The target was an ester cyclase from Streptomyces.

Target sequence: MFELAQELAVAKSRQDVPAAMKLFHRDMVLEAPAFGTTARGPDENEKALIGFFASFPDYGIELQGHADNGDALVCWGTARMTMTGDRFGVVPDGRRAELPVFIQFAFKDGLIAGERFFFDLSALCAQSGVSTDTVRRTVFGGAVDPEALAHGHRQPGFLDARHPHPPSSTSRIEPIRGEET

The site was a largely helical surface, bordered by a short stretch of strand and several loops, where charged side chains lay among nonpolar ones. The starting design was a helical minibinder of 93 residues.

Starting sequence: SIEEEYERLLDEIAEGFNKLDLKDPEGVRRVVRKLRRIRRRLRRLARHPRITPRERRAVKRLIKDVNNLIAYLQGKADYKALGGFVMVLMARR

Predicted starting complex, target first:
Amino acid sequence: MFELAQELAVAKSRQDVPAAMKLFHRDMVLEAPAFGTTARGPDENEKALIGFFASFPDYGIELQGHADNGDALVCWGTARMTMTGDRFGVVPDGRRAELPVFIQFAFKDGLIAGERFFFDLSALCAQSGVSTDTVRRTVFGGAVDPEALAHGHRQPGFLDARHPHPPSSTSRIEPIRGEET
Amino acid sequence: SIEEEYERLLDEIAEGFNKLDLKDPEGVRRVVRKLRRIRRRLRRLARHPRITPRERRAVKRLIKDVNNLIAYLQGKADYKALGGFVMVLMARR
Repeated sequence: MFELAQELAVAKSRQDVPAAMKLFHRDMVLEAPAFGTTARGPDENEKALIGFFASFPDYGIELQGHADNGDALVCWGTARMTMTGDRFGVVPDGRRAELPVFIQFAFKDGLIAGERFFFDLSALCAQSGVSTDTVRRTVFGGAVDPEALAHGHRQPGFLDARHPHPPSSTSRIEPIRGEET
Repeated sequence: SIEEEYERLLDEIAEGFNKLDLKDPEGVRRVVRKLRRIRRRLRRLARHPRITPRERRAVKRLIKDVNNLIAYLQGKADYKALGGFVMVLMARR
């Protein structure tokens, strides 16, 4: 169980999509709750990995411990990544963020059948010099609040999908249209 | 409105990409043709008489995203050229 998680960590730290896919069961579900995303099965899994590594091209993860209850494996460790900003509607400051992570794995037929990837999005954004709300609204549609979803239909929106302004002329953070109006 | 057409076009891009089996060559060709039609509509939108400079910049950025996606699907560019665009498309499922 943990050996497969370590192999996946190595593959992901190399941005090696084919190597990661070889470890996945055909019923694999990838989840990233901080981004509100779920990818089910081989086609969506590959697209999710491609999108993630395109957004964080230097992603690295070190697993530092694990526990299991016979059904699920939980790993914890440190992830390191530099955000590419233009697709998030932000201008990151170029720092490589370093974050604690927790990852829940499920297994089927000796393969990885589930990964739920937990980290603090606000910590990633703080270490990247960007607004958490902007990132959630521009790229991932944000957390599902029924009232916010009903009124925030503009995310990831026309204006929110693009960075508002270069910071060259202003010292204040500008509101994002897809944020609370 | 311009915003409504932009969002509609983005949803059409997302639908095409999210339904695509990347290992299906005929599906890839079909989606590339669809993306080229959407790109023409985006180019027309960028020339809209009432478009604001901010709106035009957003439309032009989406055109660049579509160009990169077409190049990737045709095997002419690495997936890293896509940036976070794939995640934006997947979020619109």

All structures and binding effects described here came from computation, not measurement.

In the starting model, the binder's first helix and the loop after it met target Asp43, Glu46 and Lys47. Its fourth helix lay against target residues including Phe35, Ala48 and Gly51, and its first and third helices reached target Phe158. Each round tested one substitution against the baseline, the best design up to that point.

Round 1 tested Leu22→Asp in the loop after the binder's first helix, where leucine rested against target Glu46 and Lys47. The variant was predicted to bind the target far worse, and the baseline stayed. No reliable bound arrangement emerged, so new contacts could not be read. Leucine probably covered the hydrocarbon stems of those charged side chains, which a short, polar aspartate would do poorly, and its charge may also have repelled Glu46.

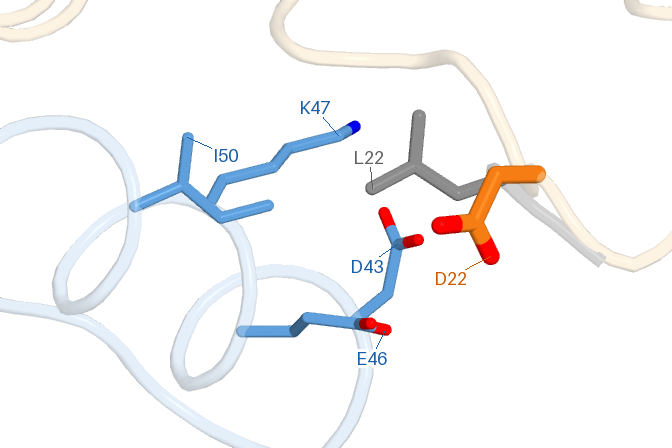
Leu22→Asp laid onto the earlier pose, with the old side chain gray, the new one orange, and target Asp43, Glu46, Lys47 and Ile50 blue. Only one of the repeated predictions is pictured each time, with dashes for its possible hydrogen bonds; the text goes by what most predictions agree on, which may be fewer bonds.

Round 2 tested Ile2→Leu in the first helix, where isoleucine leaned on target Phe158. The model output was essentially unaltered binding, and the substitution was not kept. Leucine made no lasting target contact, but the binder shifted, and the backbone of its Gly83 and Gly84 gained hydrogen bonds to target Ser55. The loss and gains may have balanced.

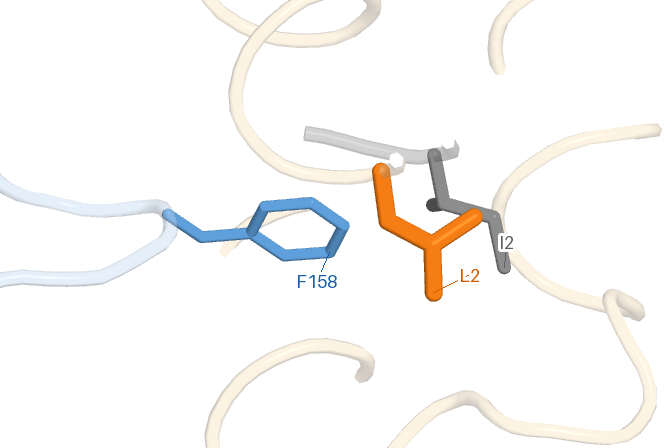
Ile2→Leu, shown with target Phe158.

Round 3 tested Tyr6→Trp, one turn along the same helix, where tyrosine also lay against target Phe158. In this binder, the substitution left predicted binding about the same, so tyrosine stayed. The larger ring found no steady partner, while in the shifted pose binder Val88 settled against target Arg87. Either that compensated, or the Phe158 contact had been worth little.

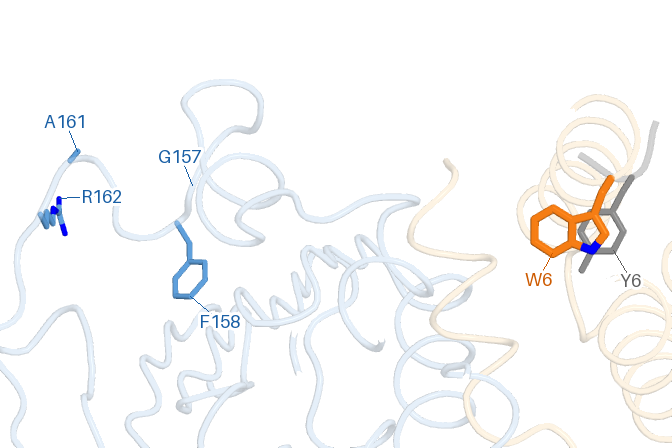
Tyr6→Trp, shown with target Gly157, Phe158, Ala161 and Arg162.

Round 4 tested Asp21→Ser in the loop after the first helix, where aspartate sat near another negative side chain, target Asp43. This variant was predicted to bind the target far better and became the baseline. Serine formed a hydrogen bond to Asp43, and as the pose moved, binder Met90 lost contact with target Glu44. The likely explanation was that a small, neutral hydroxyl group had turned a repulsion into an attraction, although charge removal and hydrogen bonding were not tested separately.

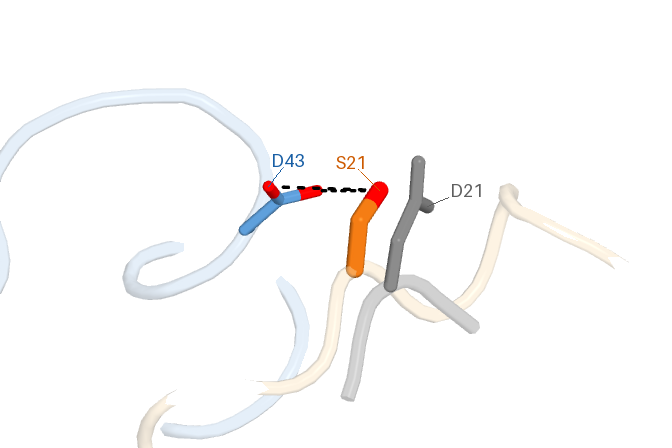
Asp21→Ser, shown with target Asp43.

Round 5 tested Glu3→Asp in the first helix. In the new baseline, this glutamate had no consistent contact with the target. The model returned roughly unchanged binding, and glutamate was retained. The pose moved, but aspartate found no partner either, as seemed reasonable for a shorter side chain of the same charge.

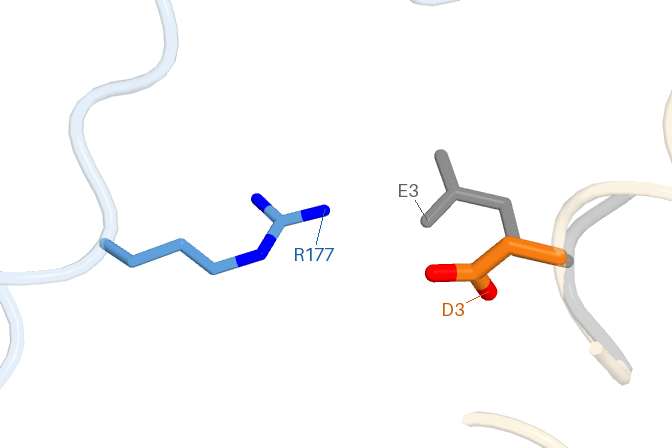
Glu3→Asp, with the old binder laid onto the new pose and target Arg177 drawn.

Round 6 tested Leu82→Trp in the loop before the fourth helix, where the baseline's leucine had no steady hold on the target. The substitution sharply reduced predicted binding and was dropped. Tryptophan only grazed target Arg87. The binder repositioned, with its Arg61 hydrogen bonding to the backbone of target Asp86, and its Met87 and Met90 meeting target Phe52 and Glu44, respectively. These added contacts did not explain the loss; possibly the bulky ring disturbed the loop's own shape.

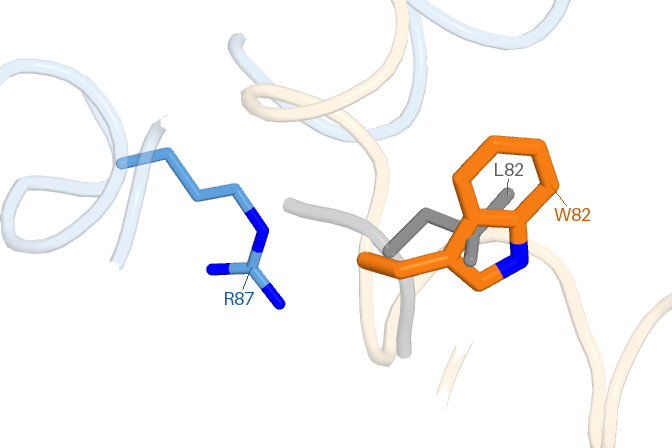
Leu82→Trp, with the old binder laid onto the new pose and target Arg87 drawn.

Round 7 tested Val88→His in the fourth helix, where valine lightly brushed target Arg87, Arg162 and His163. The prediction for this variant was far worse binding, and the baseline held. The binder could no longer be placed on the target with confidence. A larger, polar ring may have fitted badly beside the arginines, though valine's faint contacts gave little evidence for a cause.

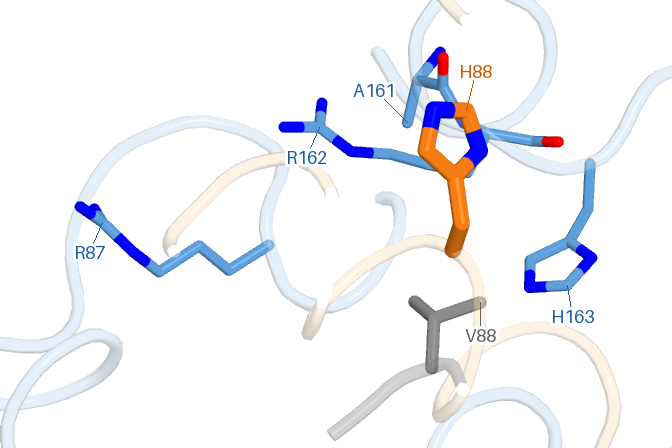
Val88→His laid onto the earlier pose, with target Arg87, Ala161, Arg162 and His163.

Round 8 tested Gly84→Ser at the start of the fourth helix, where glycine just reached target Ser55 and Arg87. Modelled binding came out about level, so glycine stayed. With a shift in pose, serine made a hydrogen bond to the backbone of target Arg87 and rested on target Phe88. There appeared to be room for a small side chain, but an exposed hydrogen bond often does little more than replace one to water.

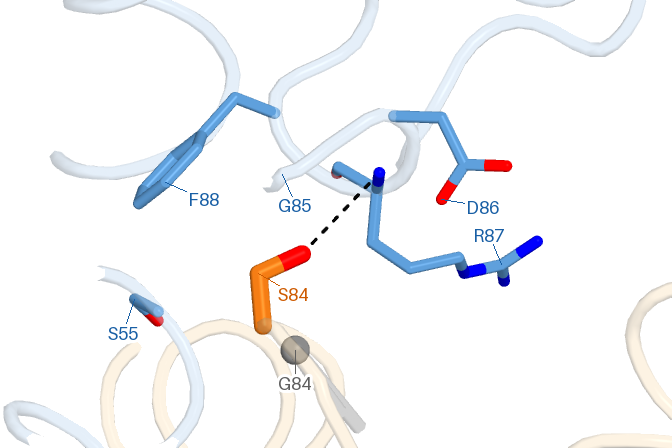
Gly84→Ser, shown with target Ser55, Gly85, Asp86, Arg87 and Phe88.

Round 9 tested Gly83→Val at the neighbouring loop position, where glycine skimmed target Ala54, Ser55 and Arg87. In this binder, valine greatly reduced predicted binding and was not carried forward. The model gave no trustworthy placement of the variant. Glycine permits close approach and backbone angles that are difficult for branched valine, so crowding or loop strain was a plausible cause.

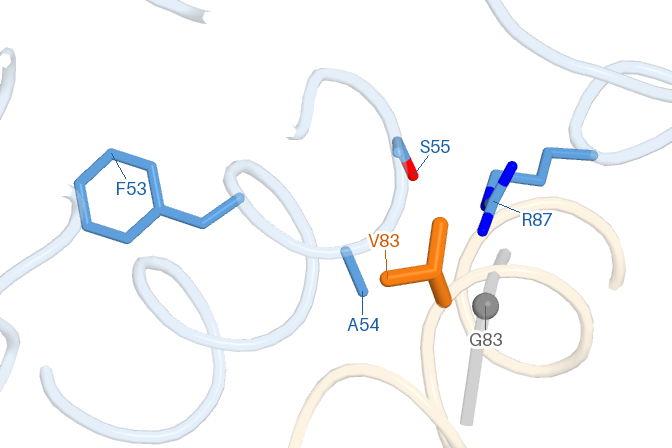
Gly83→Val laid onto the earlier pose, with target Phe53, Ala54, Ser55 and Arg87.

Round 10 tested Arg61→Tyr in the third helix. Arginine formed a salt bridge with target Asp86 but also lay near the like charge of target Arg162. The variant was expected to bind about as well as the baseline, which remained in place. In an altered pose, tyrosine lay against Asp86 and hydrogen bonded to it. These contacts, together with relief from repulsion, may have offset the lost salt bridge.

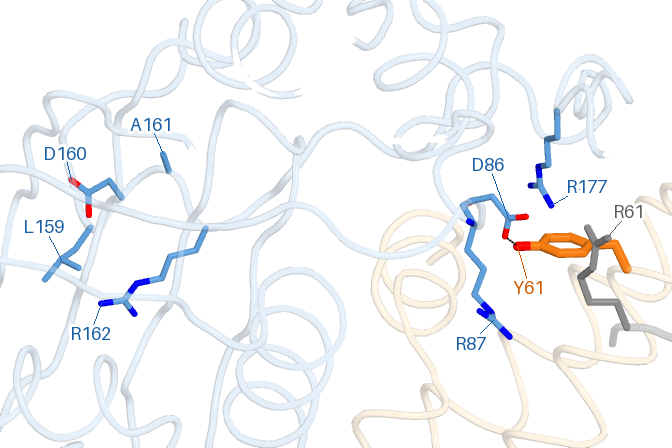
Arg61→Tyr, shown with target residues including Asp86, Arg87 and Arg162.

Round 11 tested Tyr79→Lys in the loop between the third and fourth helices. Tyrosine hydrogen bonded to the backbone of target Gln15 and nestled against target Val17, Ile50 and Phe53. The model output was improved binding, and Lys79 joined Ser21 in the baseline. Lysine kept the hydrogen bond and the Ile50 and Phe53 contacts, and lay along Gln15 instead of Val17. The pose also adjusted, bringing binder Tyr72 onto target Ile50 and binder Met90 back onto target Glu44. A flexible hydrocarbon chain with a donor at its tip could apparently do the tyrosine's job while letting nearby residues settle closer.

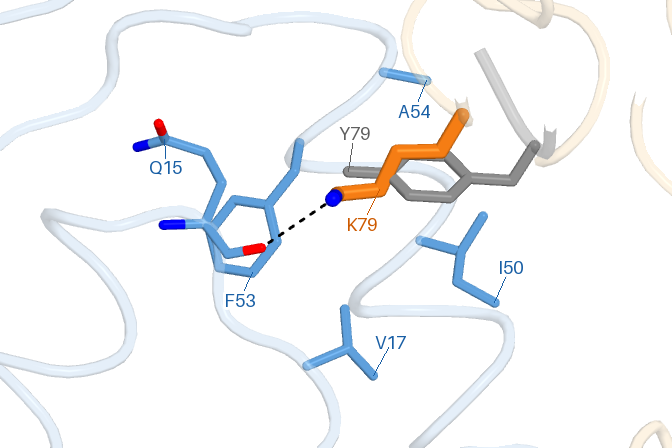
Tyr79→Lys, shown with target Gln15, Val17, Ile50, Phe53 and Ala54.

Round 12 tested Arg61→Leu in the third helix, where arginine now made only glancing contact with target Arg87. The substitution did not appreciably alter predicted binding and was set aside. The binder shifted, and leucine had no stable target contact. Since tyrosine had also been tolerated, this position probably contributed little overall.

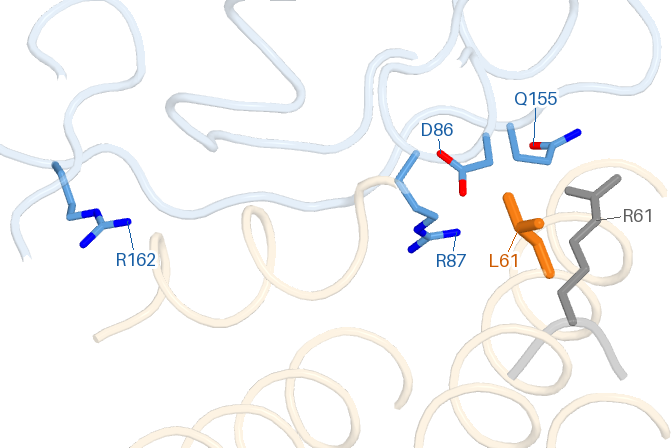
Arg61→Leu, shown with target Asp86, Arg87, Gln155 and Arg162.

Round 13 tested Leu22→Gln in the loop after the first helix, where leucine still rested on target Glu46 and Lys47. This variant was computed to bind far worse, so leucine stayed. Glutamine touched Glu46 and made a hydrogen bond from its backbone to target Asp43, but no longer lay against Lys47. In the shifted pose, binder Ser21 lost its hydrogen bond to Asp43 and binder Lys23 lost its salt bridge to Glu46. Both neutral glutamine and charged aspartate had fared badly here, suggesting that leucine's nonpolar bulk seated the whole loop.

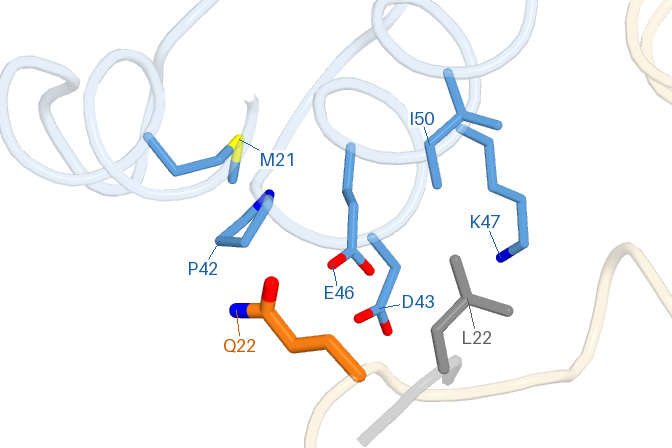
Leu22→Gln, shown with target residues including Asp43, Glu46, Lys47 and Ile50.

Round 14 tested Glu3→Asp again, now in a baseline where this first-helix glutamate leaned on target Phe158. The model reported about the same binding, and the baseline was unchanged. The pose moved and the shorter aspartate lost that contact, which suggested that touching Phe158 from here added little.

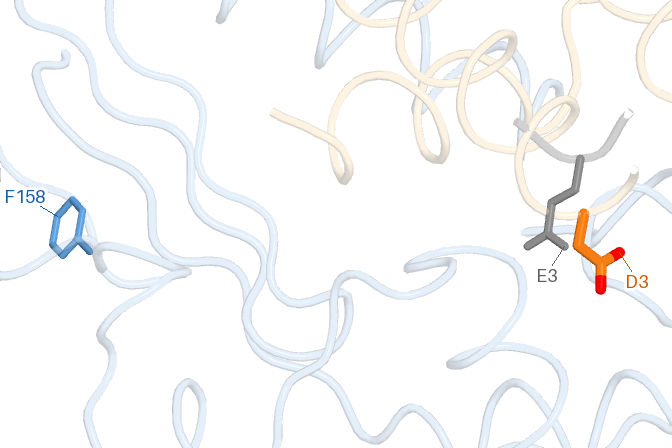
Glu3→Asp, shown with target Phe158.

Round 15 tested Arg56→Lys in the third helix, where arginine made no regular contact with the target. In this binder, the exchange made little difference to predicted binding and was not adopted. Lysine also lacked a target partner, despite a shift in pose. Keeping the same charge away from the interface presumably disturbed little.

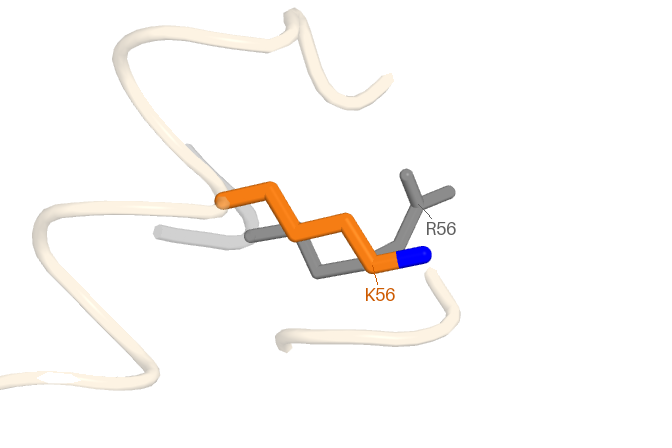
Arg56→Lys, with no target residue close enough to be drawn.

The best design overall was the one from round 11, carrying Asp21→Ser and Tyr79→Lys. It was predicted to bind far better than the starting design, and its interface was modelled with confidence.

Final sequence: SIEEEYERLLDEIAEGFNKLSLKDPEGVRRVVRKLRRIRRRLRRLARHPRITPRERRAVKRLIKDVNNLIAYLQGKADKKALGGFVMVLMARR

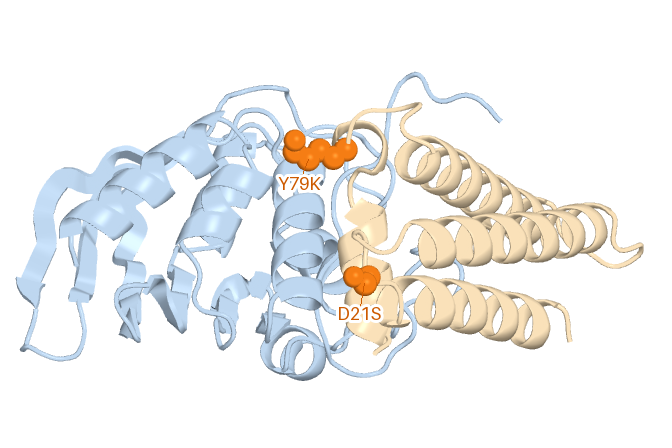
The whole final complex, with the target pale blue, the binder pale orange, and the substituted Ser21 and Lys79 side chains as orange spheres.

For this target, the predictions favored a binder loop closely matched to the charged helical patch of Asp43, Glu46 and Lys47. That meant a small, neutral hydrogen bond donor at binder position 21, a nonpolar leucine at 22, and a positive Lys23 paired with target Glu46. The backbone of binder Phe17, Asn18 and Leu20 held target Lys47. At binder position 79, they favored lysine over tyrosine, its long chain crossing target Ile50 and Phe53 and bonding to the backbone of Gln15.

Other parts of the modelled interface were never substituted, so their preferences could only be inferred. Nonpolar binder Val86, Met87 and Met90 covered the surface around target Phe35, Ala48 and Gly51, and binder Tyr72 met target Ile50. Binder Asp65 and Arg93 formed salt bridges with target Arg87 and Glu44, respectively. The substitutions tried at binder positions 2, 3, 6, 56, 61 and 84 made little predicted difference.

The predictions favored avoiding a negative charge at binder position 21 and polar replacements for Leu22. They also favored keeping binder Leu82, Gly83 and Val88, where the larger tryptophan, valine and histidine, respectively, were costly even though the original residues made little contact with the target.